# Reshaping a minibinder's interface with ATG10

The surface this minibinder covers on ATG10, a ubiquitin-like-conjugating enzyme from Synchytrium, is a largely hydrophobic stretch of helices and loops with charged residues at either end. The 64-residue binder lays its second helix along it, supported by its first.

Target sequence: MVISFDVPQFLTRDEFKIQALGLVRRAEVLREPWTWTDIGKGGYLVKNVLIPDARKPSDEALDSHNLTDEEEDPAALNTRSLTSCSKWQFHVCYSPSWRSPVLYFIKDGPSYNPLHIMLDIEERLSGSDVGRFAKVSQQDHPHLNIPFFYLHPCGTSQHMGDVAPVGEQYLLTWLSCMSHLFPLVDLEYYVV

Starting binder: MTPEERQRRLIRRLQRMRRKVIERRRAGIDSEEDFQFFLTIVNGKIAVAKYILGLLEAERRARQ

All structures and changes in binding described here are computed predictions, untested by experiment. Each variant is built on the current lead and compared with it, and its swaps are kept only if it becomes the new lead.

## Along the second helix

E33K/K45R/I52T changes widely spaced binder residues. Glu33 forms a salt bridge with target Arg26, Lys45 hydrogen-bonds to target Ser179, His180 and Val185, and Ile52 rests on target Val130 and Phe133. The variant comes out far behind in the prediction, with no reliable placement. Charge reversal, a bulkier base and lost hydrophobic surface could each contribute.

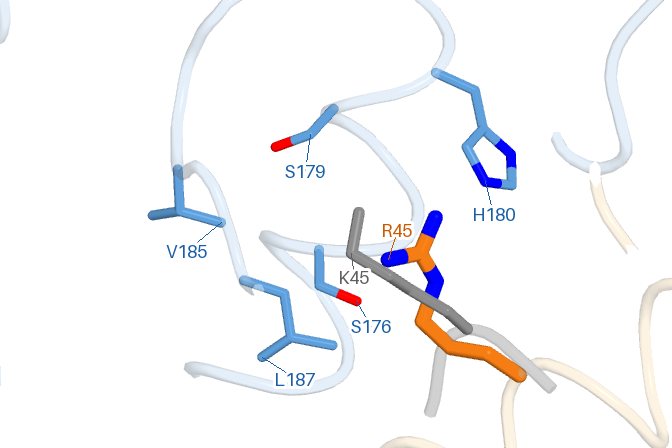
K45R near target Ser176, Ser179 and His180, with the old side chain gray, the new one orange and target residues blue. Throughout, dashed lines are the polar contacts of just the one model drawn; the text follows the consensus of the predictions, so the two can differ.

In Q7R/E33W, Gln7 grazes target Asp129 and Val130, while Glu33 pairs with target Arg26. The prediction puts this far behind. Arg7 only brushes the target, and Trp33 lies against Arg26 without a salt bridge. A bulky ring may suit this charged edge less well than an acid.

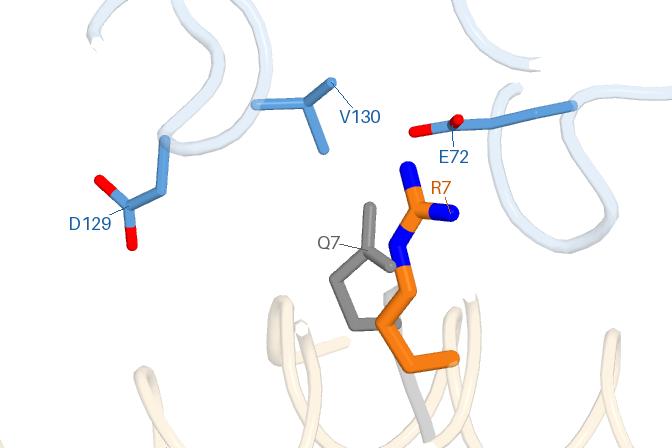
Q7R with target Glu72, Asp129 and Val130.

T40K/L55I replaces Thr40, which hydrogen-bonds to target Gln169 and touches Leu172 and Thr173, and Leu55, which meets target Phe133. It comes out far behind and cannot be placed with confidence. A long, charged lysine plausibly fits poorly in threonine's small site.

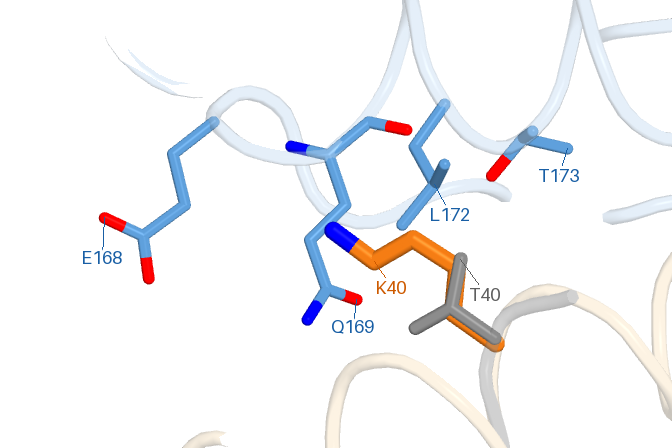
T40K laid onto the lead's pose, near target Gln169, Leu172 and Thr173.

## The target's C-terminal segment and the Phe133 patch

R13Y/V21I alters the first helix, where Arg13 has no steady partner and Val21 touches target Tyr190. This variant comes out ahead in the prediction and becomes the current lead. Tyr13 reaches target Val191, whereas Ile21 makes no lasting contact, so the ring's added packing is the likelier source of the gain.

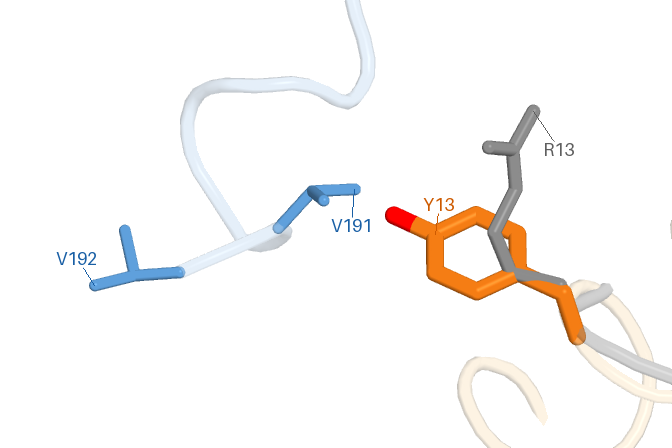
R13Y beside target Val191 and Val192.

F38N/I52E puts polar groups in place of Phe38, which lies on target Leu30 and Tyr190, and Ile52, on target Val130 and Phe133. It falls far behind in the prediction. Asn38 and Glu52 scarcely reach the target, suggesting that these oily patches need hydrophobic partners.

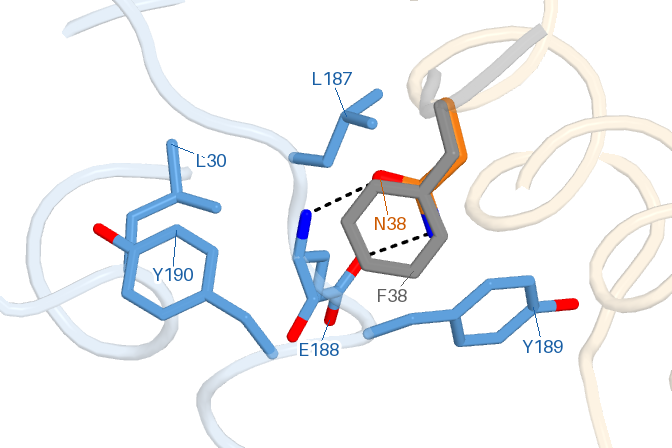
F38N among target Leu30, Leu187 and Tyr190.

Y13K/E59H exchanges Tyr13, on target Val191, and Glu59, which pairs with target Arg132 and touches Phe133. The result comes out behind. Lys13 finds no stable contact and His59 only skims Arg132, so lost ring packing, the lost salt bridge or both may be responsible.

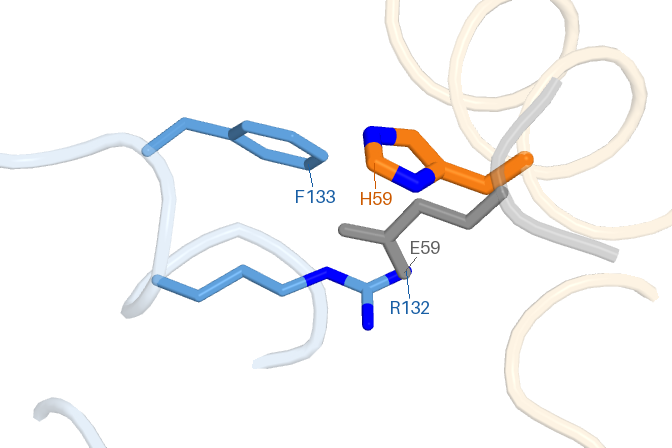
E59H beside target Arg132 and Phe133.

## Around target Leu187 and Asp129

In M17Y/V42A, both old residues touch target Leu187, and Met17 also meets target Val191. The prediction leaves the pair far behind. Tyr17 keeps those contacts and adds hydrogen bonds to the target backbone at Leu187 and Glu188, but Ala42 hardly reaches Leu187. The new bonds apparently cannot offset thinner packing or the strain of fitting a ring.

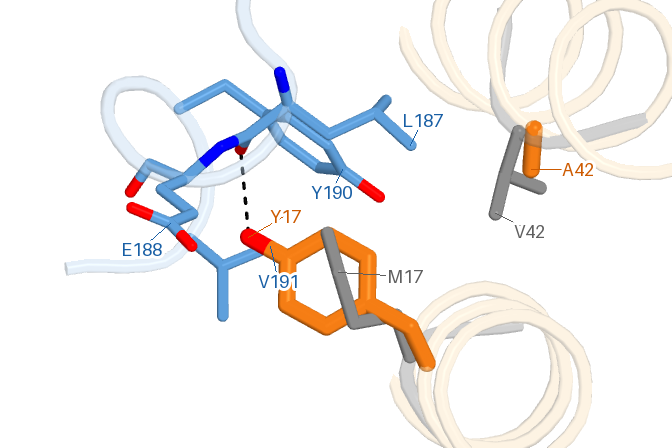
M17Y/V42A around target Leu187, Glu188 and Val191.

P3H/Q7D changes Pro3, which rests on target Asp129, and Gln7, which grazes it. The variant comes out about level and is not kept. His3 hydrogen-bonds to Asp129, while Asp7 brings a like charge close to it, and the effects may cancel.

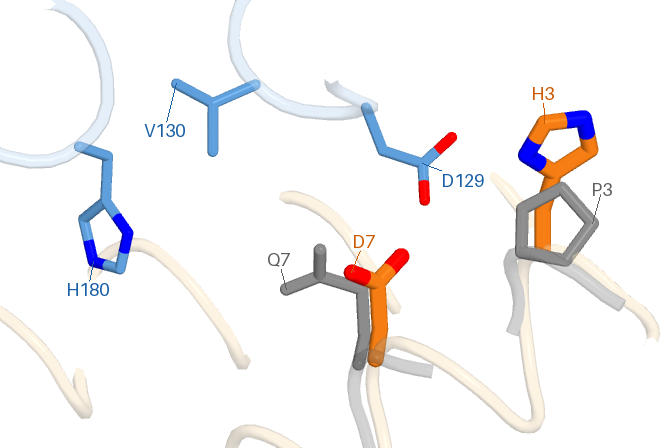
P3H/Q7D near target Asp129, Val130 and His180.

D30R/V42Y/I52F enlarges the binder's loop residue Asp30, lightly touching target Tyr190, along with Val42 on target Leu187 and Ile52 on target Val130 and Phe133. It lands far behind in the prediction, without a dependable pose. Rings may overcrowd sites that fit branched side chains, though the charge reversal could also matter.

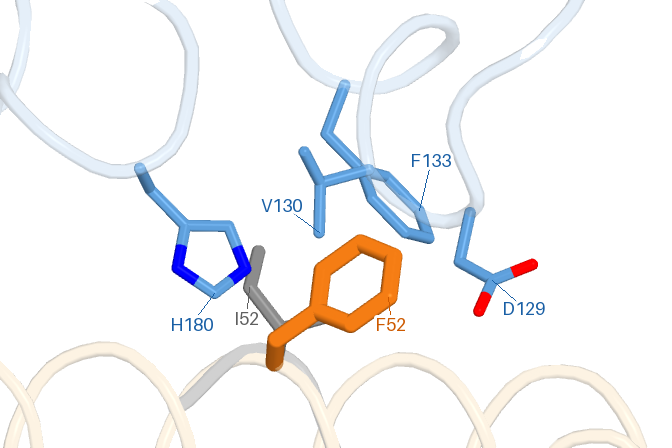
I52F laid onto the lead's pose, near target Val130, Phe133 and His180.

## The Leu172 surface and the charged edges

M17I/F37Y/G44A replaces Met17, on target Leu187 and Val191; Phe37, on target Leu23, Arg26, Leu30 and Leu172; and Gly44, just within reach of target Thr173, Ser176 and Cys177. The prediction places it ahead, and all three swaps enter the current lead. Ile17 meets target Leu187 and Tyr190, Tyr37 retains most of the ring's contacts, and Ala44 settles against Thr173. Alanine may fill a small gap and steady the helix, but no swap can be credited alone.

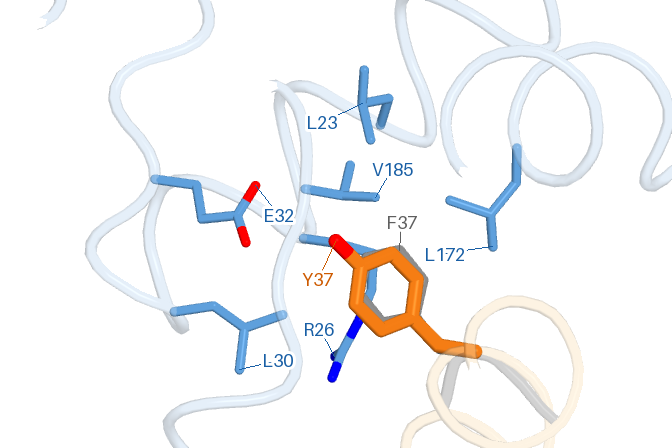
F37Y among target Arg26, Leu30, Glu32 and Leu172.

R6K/E59Q tests the salt bridges from Arg6 to target Asp129 and from Glu59 to target Arg132. It comes out behind in the prediction. Neither bridge survives, which probably explains the loss: glutamine has no charge, and the shorter lysine holds no steady contact despite being positive.

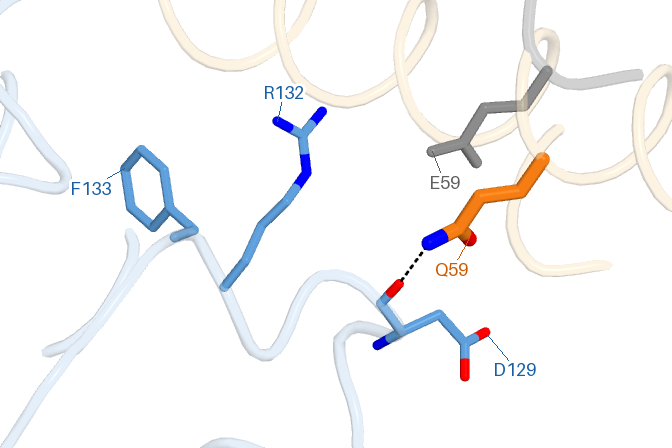
E59Q near target Asp129, Arg132 and Phe133.

L14V/Y37V shortens Leu14, which brushes target Leu187, and Tyr37, which covers target Arg26, Leu30 and Leu172. This variant finishes far behind. Val37 no longer reaches Leu30, and binder Ile41 loses target Leu172 and Leu187, suggesting that the ring also supports neighboring packing.

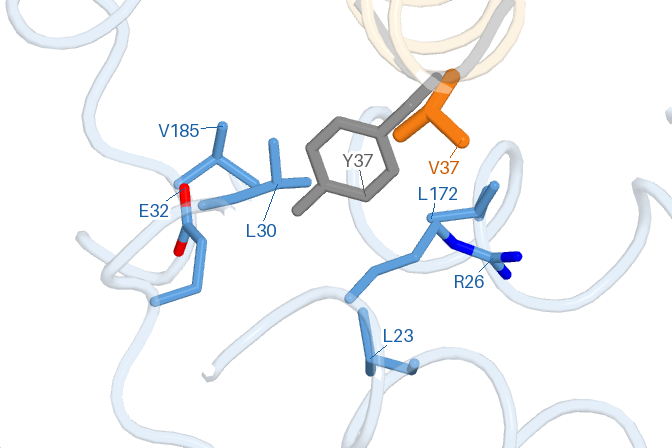
Y37V with target Arg26, Leu30 and Leu172.

Y37L/I41E/L56F changes the same tyrosine, plus Ile41, nestled among target Leu172, Ser176, Val185 and Leu187, and Leu56, which skims target Arg132. In the prediction it trails far behind, with no trustworthy pose. Burying glutamate's charge among hydrophobic residues is a likely cost.

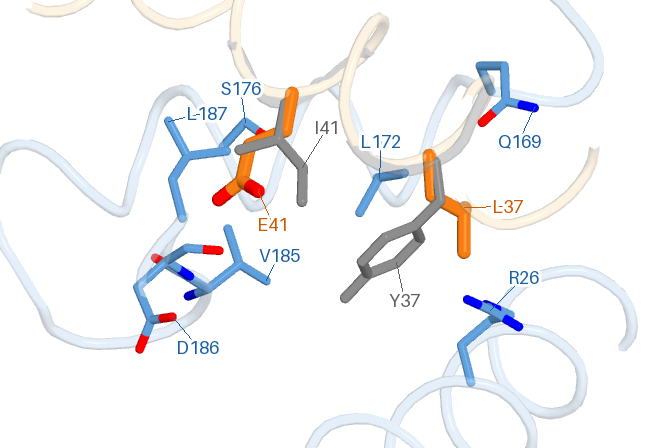
Y37L/I41E laid onto the lead's pose, near target Arg26, Leu172, Val185 and Leu187.

## The first helix and the central patch near His180

Q7I/K20N swaps Gln7, at the fringe of target Asp129 and Val130, and Lys20, which leans on target Val192. It comes out far behind. Neither new residue holds a contact, and the binder shifts position. The modest contacts of the old residues do not readily explain so large a drop.

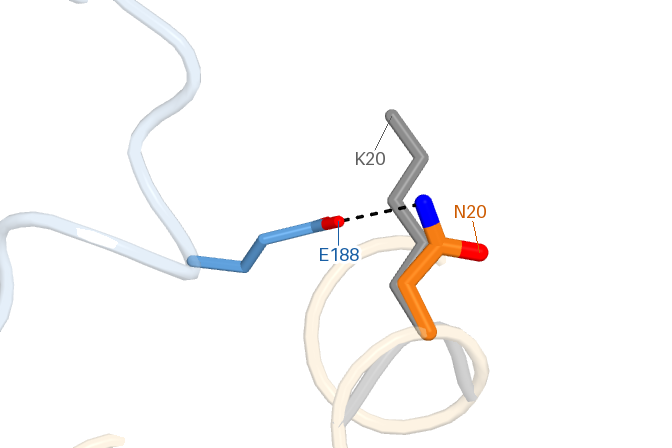
K20N near target Glu188, with the old binder laid onto the new pose.

I21M/Y37H/V48I alters Ile21, now on target Tyr190; Tyr37, on target Arg26, Leu30 and Leu172; and Val48, on target Cys177 and His180. The prediction ranks it far behind and leaves its placement uncertain. Histidine's smaller, more polar ring may cover the leucines poorly, although the other swaps cannot be excluded.

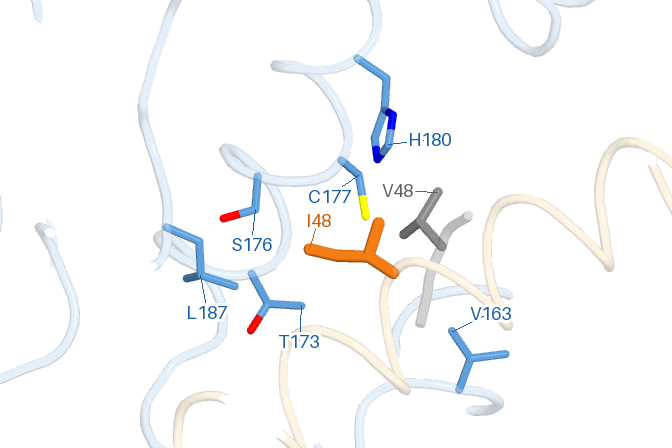
V48I among target Val163, Cys177 and His180.

V42Y/A49H introduces rings at Val42, on target Leu187, and Ala49, in slight contact with target His180. It comes out far behind in the prediction, with no convincing pose. Both variants carrying Tyr42 end this way, which points toward limited room beside Leu187.

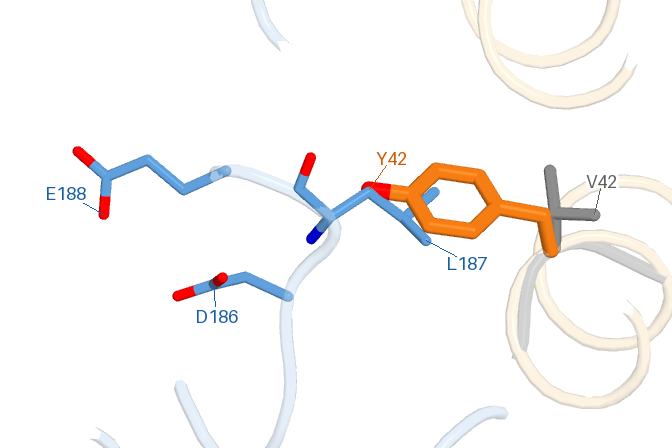
V42Y laid onto the lead's pose, beside target Asp186, Leu187 and Glu188.

T40V/V48Y replaces Thr40, now touching target Leu172, and Val48, on target Cys177 and His180. The pair comes out ahead in the prediction and becomes the current lead. Val40 contacts target Gln169 as well as Leu172, and Tyr48 extends to target His159 while keeping its earlier partners. Valine offers a nonpolar surface of threonine's size, and the ring plausibly fills space between the histidines; either or both may help.

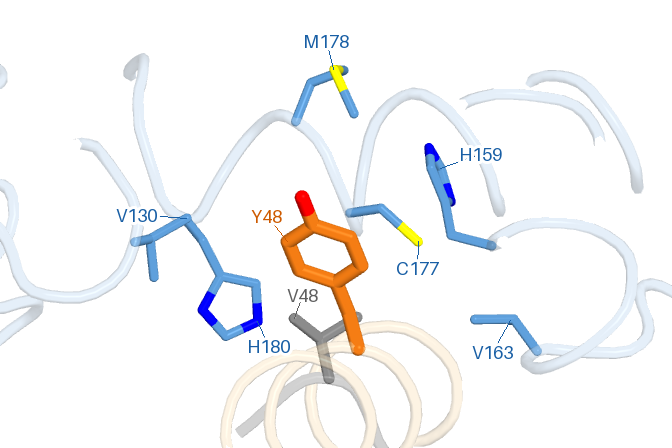
V48Y with target His159, Cys177 and His180.

Y37F/N43Q removes the hydroxyl of Tyr37, which now hydrogen-bonds to target Glu32, and lengthens Asn43, which has no steady partner. The prediction has it about even, so the lead is unchanged. Phe37 keeps the ring's packing and adds target Leu23, binder Glu33 regains its bridge to target Arg26, and Gln43 stays unengaged. The ring seems to matter more than its hydroxyl.

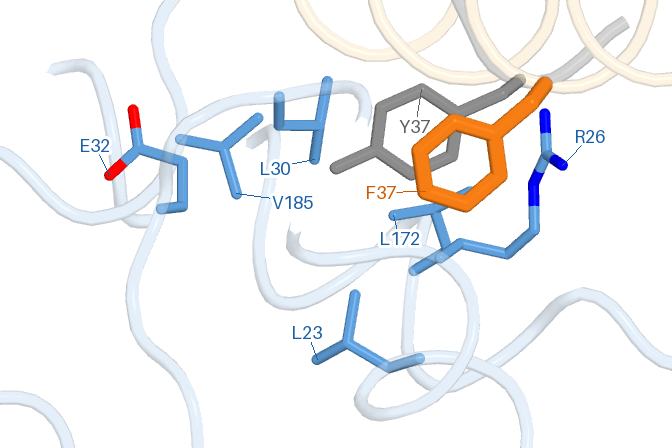
Y37F among target Leu23, Arg26, Leu30 and Glu32.

## The whole interface

The best design carries R13Y/M17I/V21I/F37Y/T40V/G44A/V48Y. It comes out far ahead of the start in the prediction, with a confidently modelled interface.

Final binder: MTPEERQRRLIRYLQRIRRKIIERRRAGIDSEEDFQYFLVIVNAKIAYAKYILGLLEAERRARQ

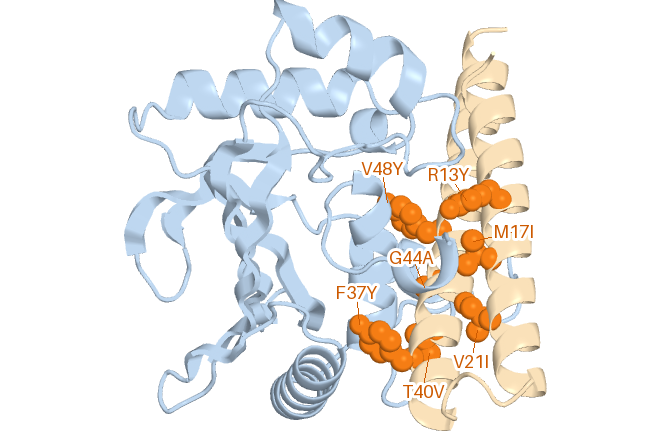
The final complex, with the target pale blue, the binder pale orange and side chains that differ from the start as orange spheres.

Because the swaps come in groups, preferences at single positions remain inferences. The predictions favor a hydrophobic face on the binder's second helix: phenylalanine or tyrosine at 37 and phenylalanine at 38 over target Leu30, and branched nonpolar residues at 40, 41 and 42 across target Leu172 and Leu187. Further along, they favor alanine at 44, tyrosine at 48 near the target's histidines, and isoleucine at 52 against target Val130 and Phe133, with binder Lys45 retained beside target His180.

On the first helix, the favored design has isoleucines at 17 and 21 against target Tyr190, plus tyrosine at 13, although that ring has no steady contact in the final model. At the edge, the predictions favor keeping binder Arg6 and Glu59 paired with target Asp129 and Arg132. They argue against charges at binder positions 40, 41 and 52, smaller or more polar replacements for the rings at 37 and 38, and marked changes of size at 42 or 52.